# Designing a nanobody against endolysin

Target, endolysin: PENLVVYNDGADQRAAEYLADRLACPTINNARKFDYSNVKNVYAVGGNKEQYTSYLTTLIAGSTRYTTMQAVLDYIKNLK

Starting nanobody, numbered sequentially along the chain: QVQLQESGGGLVQAGGSLRLSCAKSGRTFRLYEMGWFRQAPGKEREFVAAINWGSGSTNYADSVKGRFTILRDKGMNTAYLQMNSLEPEDTAVYYCAAMVYDGSPHVLNYFWGQGTQVTVSS

In silico complex, binder last:
Amino acid sequence: PENLVVYNDGADQRAAEYLADRLACPTINNARKFDYSNVKNVYAVGGNKEQYTSYLTTLIAGSTRYTTMQAVLDYIKNLK
Amino acid sequence: QVQLQESGGGLVQAGGSLRLSCAKSGRTFRLYEMGWFRQAPGKEREFVAAINWGSGSTNYADSVKGRFTILRDKGMNTAYLQMNSLEPEDTAVYYCAAMVYDGSPHVLNYFWGQGTQVTVSS
Repeated sequence: PENLVVYNDGADQRAAEYLADRLACPTINNARKFDYSNVKNVYAVGGNKEQYTSYLTTLIAGSTRYTTMQAVLDYIKNLK
Repeated sequence: QVQLQESGGGLVQAGGSLRLSCAKSGRTFRLYEMGWFRQAPGKEREFVAAINWGSGSTNYADSVKGRFTILRDKGMNTAYLQMNSLEPEDTAVYYCAAMVYDGSPHVLNYFWGQGTQVTVSS
């Protein structure tokens, strides 16, 4: 796929789904083993950069689920 | 927009040294960190080292601590990875990465180099 949205836990799943809906792409839980080499843009939602080991294009995360959700909504609003 | 030019890879005997370079070009509003990841055949890409562009604070994977040193030259917009005491297990493609804030402290964009092969023979 061109885009894929990755999240770590249930607290960030809703935020990930909003971004995925805006990008018209699927979501995946980071715990699931997956080969990201065929994905052009990998968007991670929530957590921190150390939790994601490869192929990221963009990480969107705040210190809480609420700041992460706000950051996602702001990102979506500014997309063209 | 951000482009990374990597150099310094090659073939070296165990116990030897190599220095990787990664020069950043293109307009960057806020560079957070530069670093290296590596990927051996059949393995996932793994973190190696990173340096915070402002503070100079460094972070290393446990497998390379004491052997590798990451450095930056802000004037040249270049990061360097000095790799000493190389072991066959260090054989991998090494990818430079630049992490840039996208106008928000909560959004990091990743820019990746093309990779450079490092091969350590026994």

All structures and outcomes here are computed predictions, and real binding may differ.

## Round 1

What does V107I+L108S+N109D do to the starting nanobody?

It ranks far worse and is discarded. In the parent sequence, this CDR3 stretch follows a target strand: V107 rests against I60 and the helix residue Y75, L108 pairs backbones with L59, and N109 hydrogen-bonds to T58. The variant has no reliable pose, so the responsible edit is unclear.

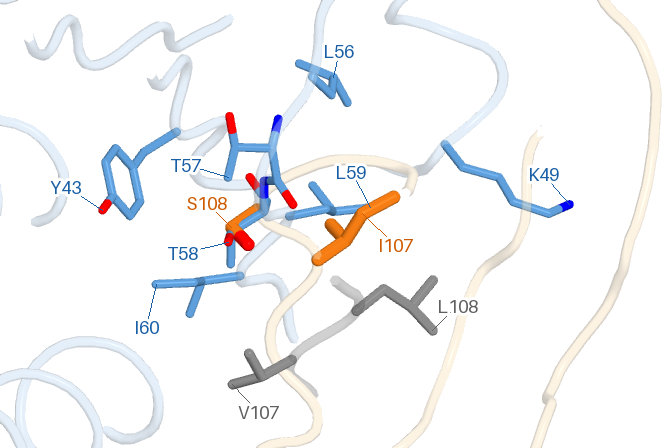
V107I and L108S, overlaid on the earlier pose near target T58, L59 and I60, with old side chains gray, new ones orange and target residues blue. Only one of the repeated predictions is pictured each time, with dashes for its possible hydrogen bonds; a bond that most other predictions lack is treated as absent in the text.

## Round 2

How does T28P+M99L+V107I fare?

It ranks better and becomes the parent sequence. In CDR3, L99 lies against target K49 as methionine did, and I107 keeps valine's contacts with target I60 and Y75. Position 28, in CDR1, makes no lasting contact either way, while binder H106 loses target A71. These contacts do not explain the gain.

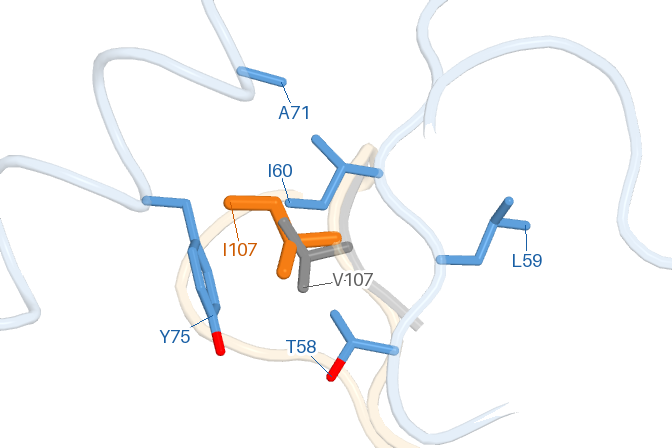
V107I beside target I60, A71 and Y75.

## Round 3

What follows from H106Y+Y110T?

Predicted binding is weaker, so the parent sequence stays. Y106 keeps the backbone pairing with target A61 and reaches A71, but loses histidine's extra hydrogen bond to A61. The smaller T110 trades packing on target L56 for a hydrogen bond to its backbone. Binder Y32 gains a hydrogen bond to target E50, while framework Q39 and R45 release the target's S54–Y55 loop. The losses may outweigh the gains.

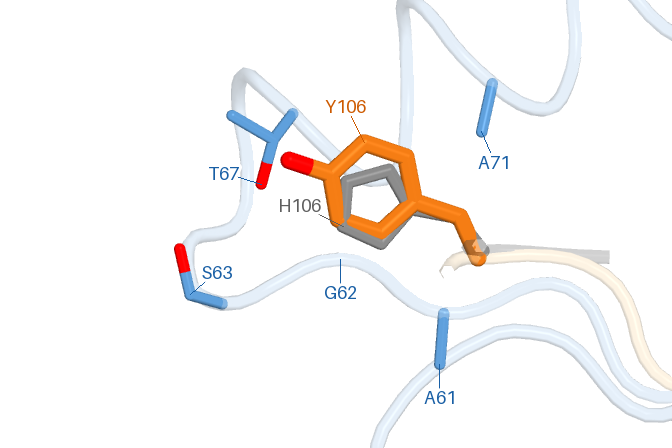
H106Y near target A61, G62 and A71.

## Round 4

What is the effect of H106V+I107Y+Y110R?

This combination ranks better and is carried forward. The pose shifts: V106 leaves target A61 for T58 and Y75, Y107 pairs backbones with target L59, and framework F37 moves onto target Y55. R110 keeps the pairing with target T57 and hydrogen-bonds to the backbone of S54 and L56. Arginine's several donors suit exposed carbonyls, which may offset the like charge of target K49 nearby, though no edit is isolated.

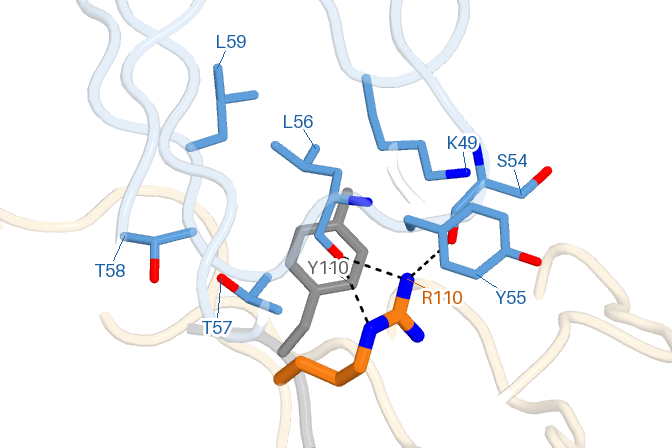
Y110R among target K49, S54, L56 and T57.

## Round 5

How does E33I+L108F compare with the parent sequence?

It is predicted to impair binding severely and is dropped. E33, in CDR1, had a salt bridge with target K49, and L108 nestled against target K49 and L59. Isoleucine cannot supply the charge, and phenylalanine may crowd the site, but no dependable pose emerges to confirm either idea.

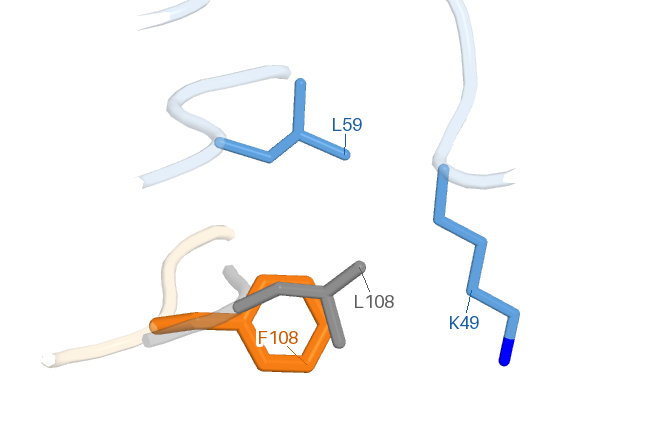
L108F beside target K49 and L59.

## Round 6

What happens with Y32D+P105F?

Predicted binding is stronger, and this becomes the parent sequence. D32 gives up tyrosine's packing on target K49 and hydrogen bond to E50, forming a second salt bridge with K49 instead. P105 lay against target A71, D74 and Y75, whereas F105 only grazes A61.

The neighbors rearrange: V106 now pairs backbones with target A61, and Y107 trades its L59 pairing for packing on target I60 and a hydrogen bond to the A71 backbone. The added charge, the reseated loop or both could account for the gain.

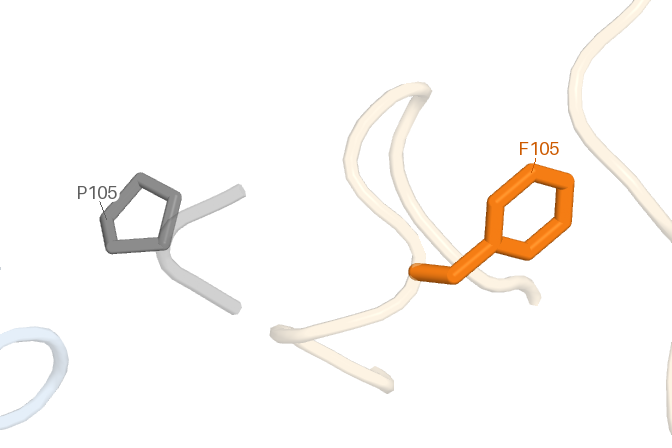
P105F, with the old binder overlaid on the new pose and no target residue close enough to draw.

## Round 7

Where does D32Y+V106H+R110Y land?

It ranks far worse and is set aside, with no trustworthy pose. Restoring these starting residues removes the side chains that bridged to target K49 and hydrogen-bonded to the backbone of S54 and L56. Residues that once served may no longer suit the altered loop.

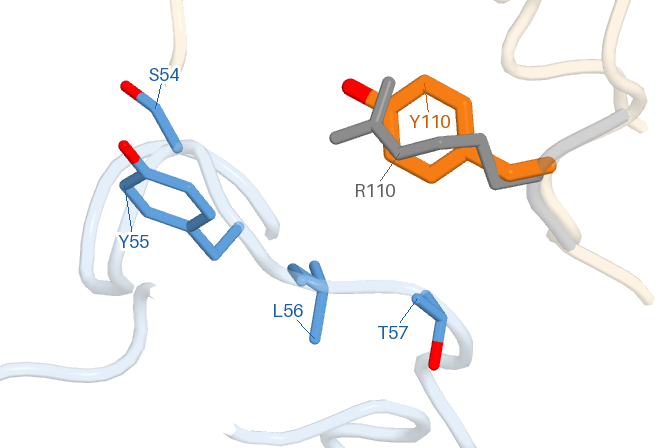
R110Y, overlaid on the earlier pose near target S54 to T57.

## Round 8

What does E33D+N52M do?

Predicted binding is much weaker, leaving the parent sequence in place. D33 still forms a salt bridge with target K49. In CDR2, N52 only brushed target K49 and E50, while M52 packs against K49. The contacts offer no clear cause, but keeping the salt bridge is evidently not enough.

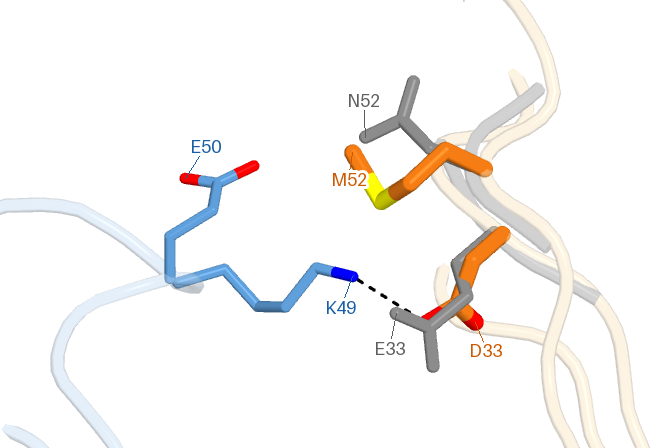
N52M and E33D beside target K49 and E50.

## Round 9

How does N59S+L99A turn out?

The pair ranks far worse and is not kept. In CDR2, S59 loses asparagine's hydrogen bond to target S54, and A99 no longer reaches target K49. Binder V106 and Y107 also lose their hydrogen bonds to target A61 and A71. Shortening these side chains may loosen the wider interface.

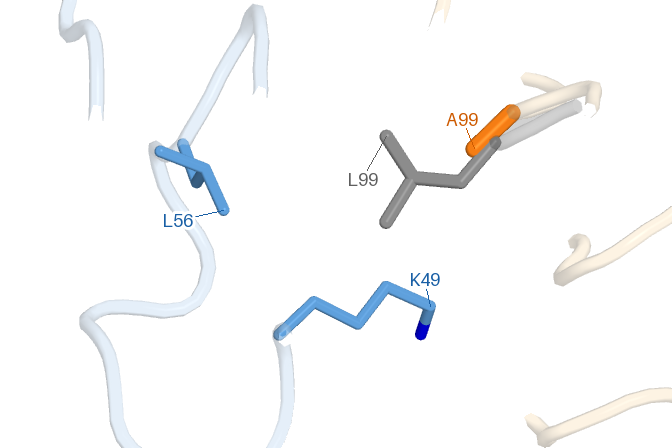
L99A near target K49 and L56.

## Round 10

What comes of V106H+Y107V+R110Y?

It ranks far worse, and the parent sequence stands. H106 keeps the pairing with target A61, but V107 loses the hydrogen bond to A71, and Y110 packs on target L56 instead of bonding to the backbone there and at S54. The pose shifts, taking framework F37, E44 and F47 off target Y55, N38 and S54, respectively. As in round 7, the drop could involve losing arginine.

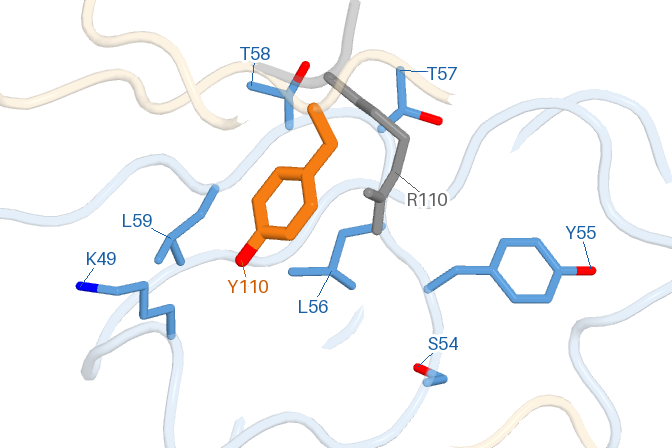
R110Y among target S54, Y55, L56 and T57.

## Round 11

What is the result of V106W+Y107W?

Predicted binding is far weaker, so neither edit stays. Both keep their hydrogen bonds to the target, while W106 adds packing on G62, T67 and A71, and W107 reaches D74. Binder L99, however, loses target K49. Two bulky rings may displace the loop despite touching more surface.

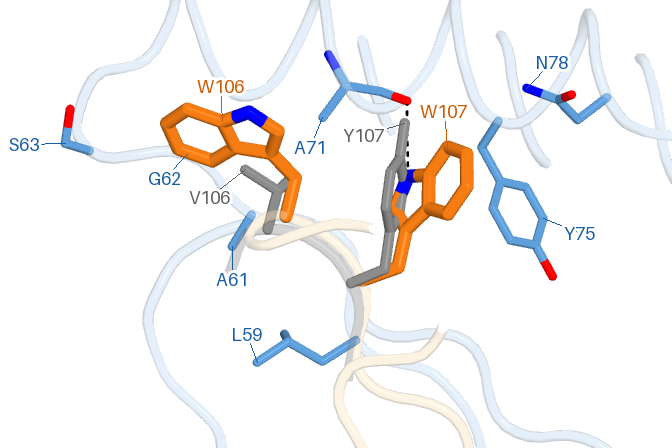
Y107W and V106W near target A61, G62, A71 and Y75.

## Round 12

How does N52D+Y107N+N109L perform?

It ranks far worse and is rejected. D52 gains a salt bridge with target K49 but sits near the like-charged E50. Small, polar N107 keeps target I60 and loses A71 and Y75. L109 cannot form asparagine's hydrogen bond to target T58, and binder L99 slips off K49. Any of these costs could contribute.

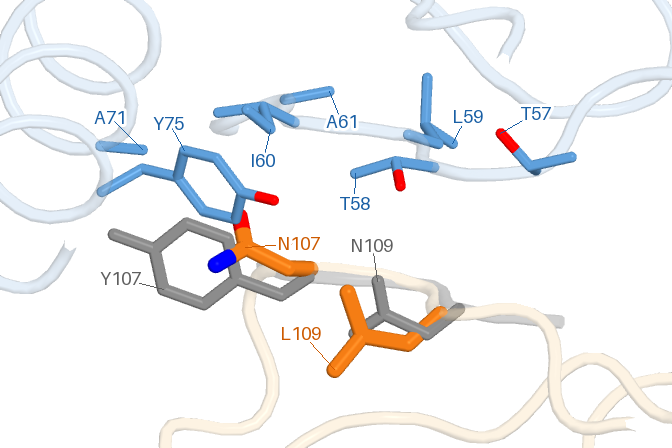
Y107N and N109L near target T58, I60, A71 and Y75.

## Round 13

What happens under E33Y+L99Q+N109H?

These edits are predicted to impair binding greatly and are left behind. They replace the acid and the leucine that meet target K49, along with the hydrogen-bond partner of T58. Losing charge and nonpolar packing around the lysine is a plausible cause, though the pose is too uncertain to tell.

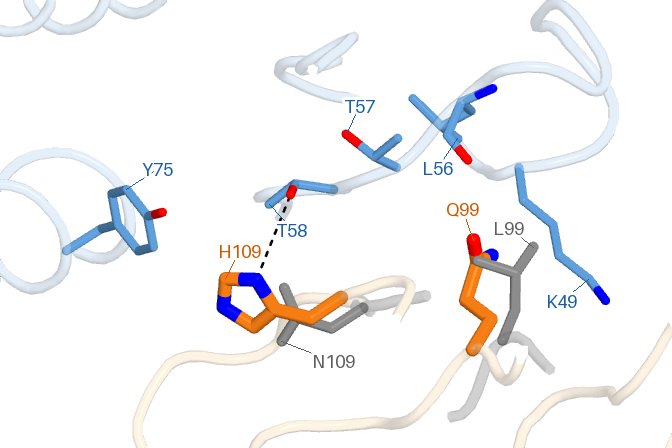
L99Q and N109H near target K49, T57 and T58.

## Round 14

What does V106L+Y107I bring?

It ranks about the same, and the parent sequence is retained. L106 keeps the pairing with target A61 and adds packing on A71. I107 loses its contacts with A71 but holds target I60 and Y75. Tyrosine's hydrogen bond thus seems dispensable here, perhaps because leucine covers the vacated surface.

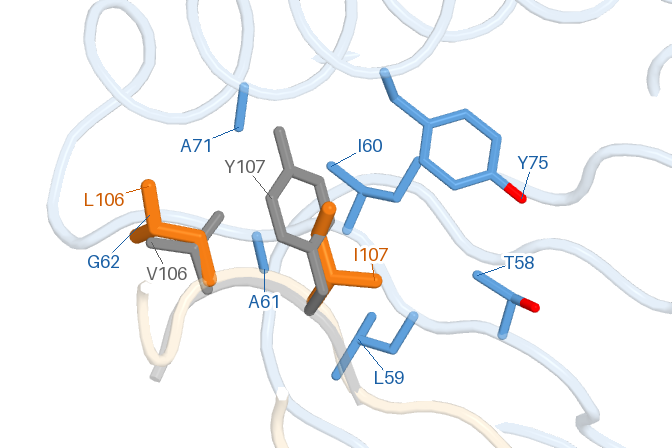
Y107I and V106L near target I60, A61, A71 and Y75.

## Round 15

How does E33S+L108R fare?

Predicted binding is much weaker, and the pair is discarded. The model finds no convincing pose. Serine removes a salt bridge with target K49, while arginine puts positive charge where leucine touched that lysine, so the electrostatics probably suffer on both sides.

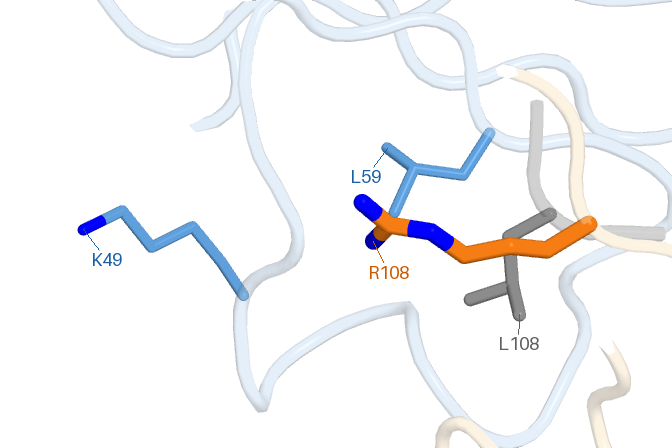
L108R beside target K49 and L59.

## Round 16

What is the effect of L99H+V106I+L108H?

It ranks far worse, so the parent sequence continues. Both leucines that lay against target K49 become more polar histidines, likely a poorer match for the lysine's hydrocarbon stem. With no reliable pose, the effect of I106 on the pairing with target A61 is unknown.

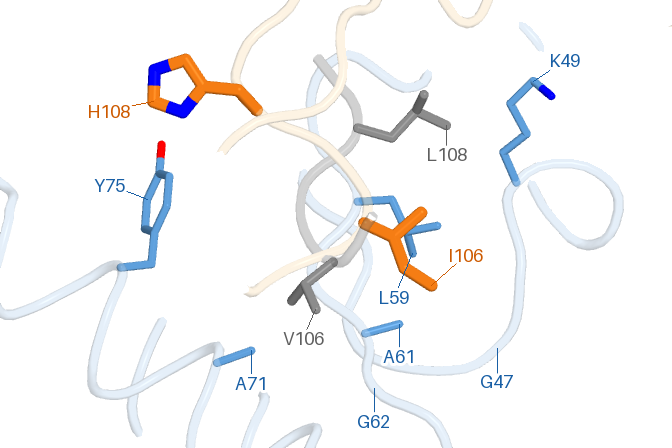
V106I and L108H near target K49, L59 and A61.

## Round 17

Where does L99A+Y107W leave the design?

It ranks far worse and is not adopted. W107 keeps the hydrogen bond to target A71 and extends along the helix to D74 and N78, but A99 again loses target K49. That loss recurs from rounds 9, 11 and 12, suggesting that it matters, although tryptophan may carry its own cost.

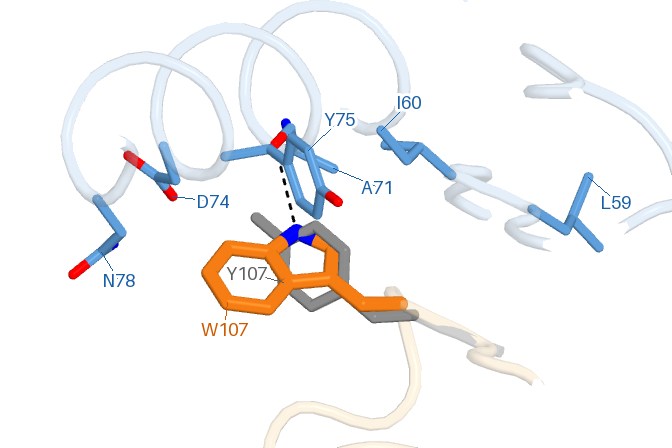
Y107W beside target I60, A71, D74, Y75 and N78.

## Round 18

What follows from V106S+R110Q?

Predicted binding is far weaker, and the parent sequence is unchanged. S106 preserves the backbone pairing with target A61. Q110 keeps hydrogen bonds to target L56 and T57 but loses S54, and binder N109 loses target T58. Glutamine's shorter reach may be responsible, though serine could also contribute.

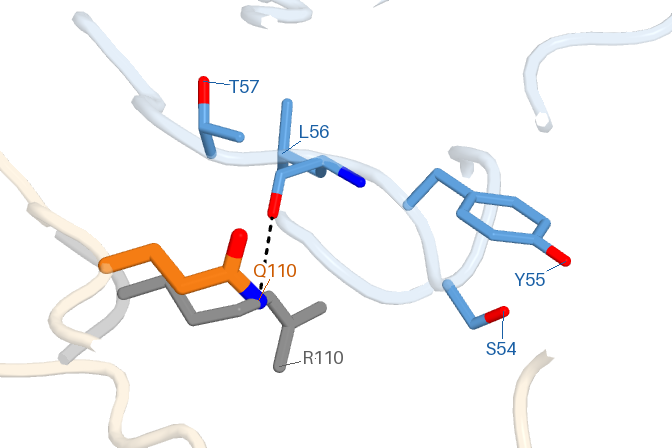
R110Q near target S54, L56 and T57.

## What this target wants

The best design comes from round 6. It carries T28P+Y32D+M99L+P105F+H106V+V107Y+Y110R and ranks far better than the start, with a confidently predicted interface.

Its sequence is: QVQLQESGGGLVQAGGSLRLSCAKSGRPFRLDEMGWFRQAPGKEREFVAAINWGSGSTNYADSVKGRFTILRDKGMNTAYLQMNSLEPEDTAVYYCAALVYDGSFVYLNRFWGQGTQVTVSS

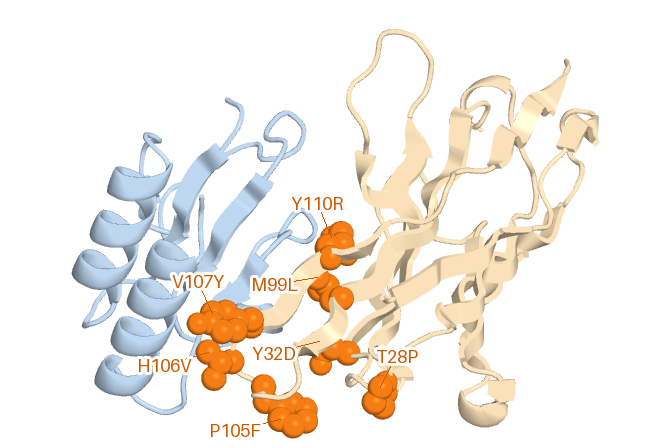
The final complex, with the target pale blue, the binder pale orange and side chains that differ from the start as orange spheres.

The predictions favor a CDR3 that pairs its backbone with target T57, L59 and A61 through binder positions 110, 108 and 106. They favor moderate nonpolar side chains at 106 and 107, either valine with tyrosine or leucine with isoleucine, with 107 covering target I60 and Y75. N109 supplies a hydrogen bond to target T58, and R110 reaches the backbone of S54 and L56.

Around target K49, the preferred arrangement is two acids, D32 and E33, and two leucines, L99 and L108. Binder F37, F47 and N59 hold the target's S54–Y55 loop, while framework E44 touches target N38.

Since the edits came in groups, individual preferences remain inferences. The predictions argue against removing the acid at 33, replacing either leucine, shortening R110, or putting tryptophan or a small polar residue at 106 or 107.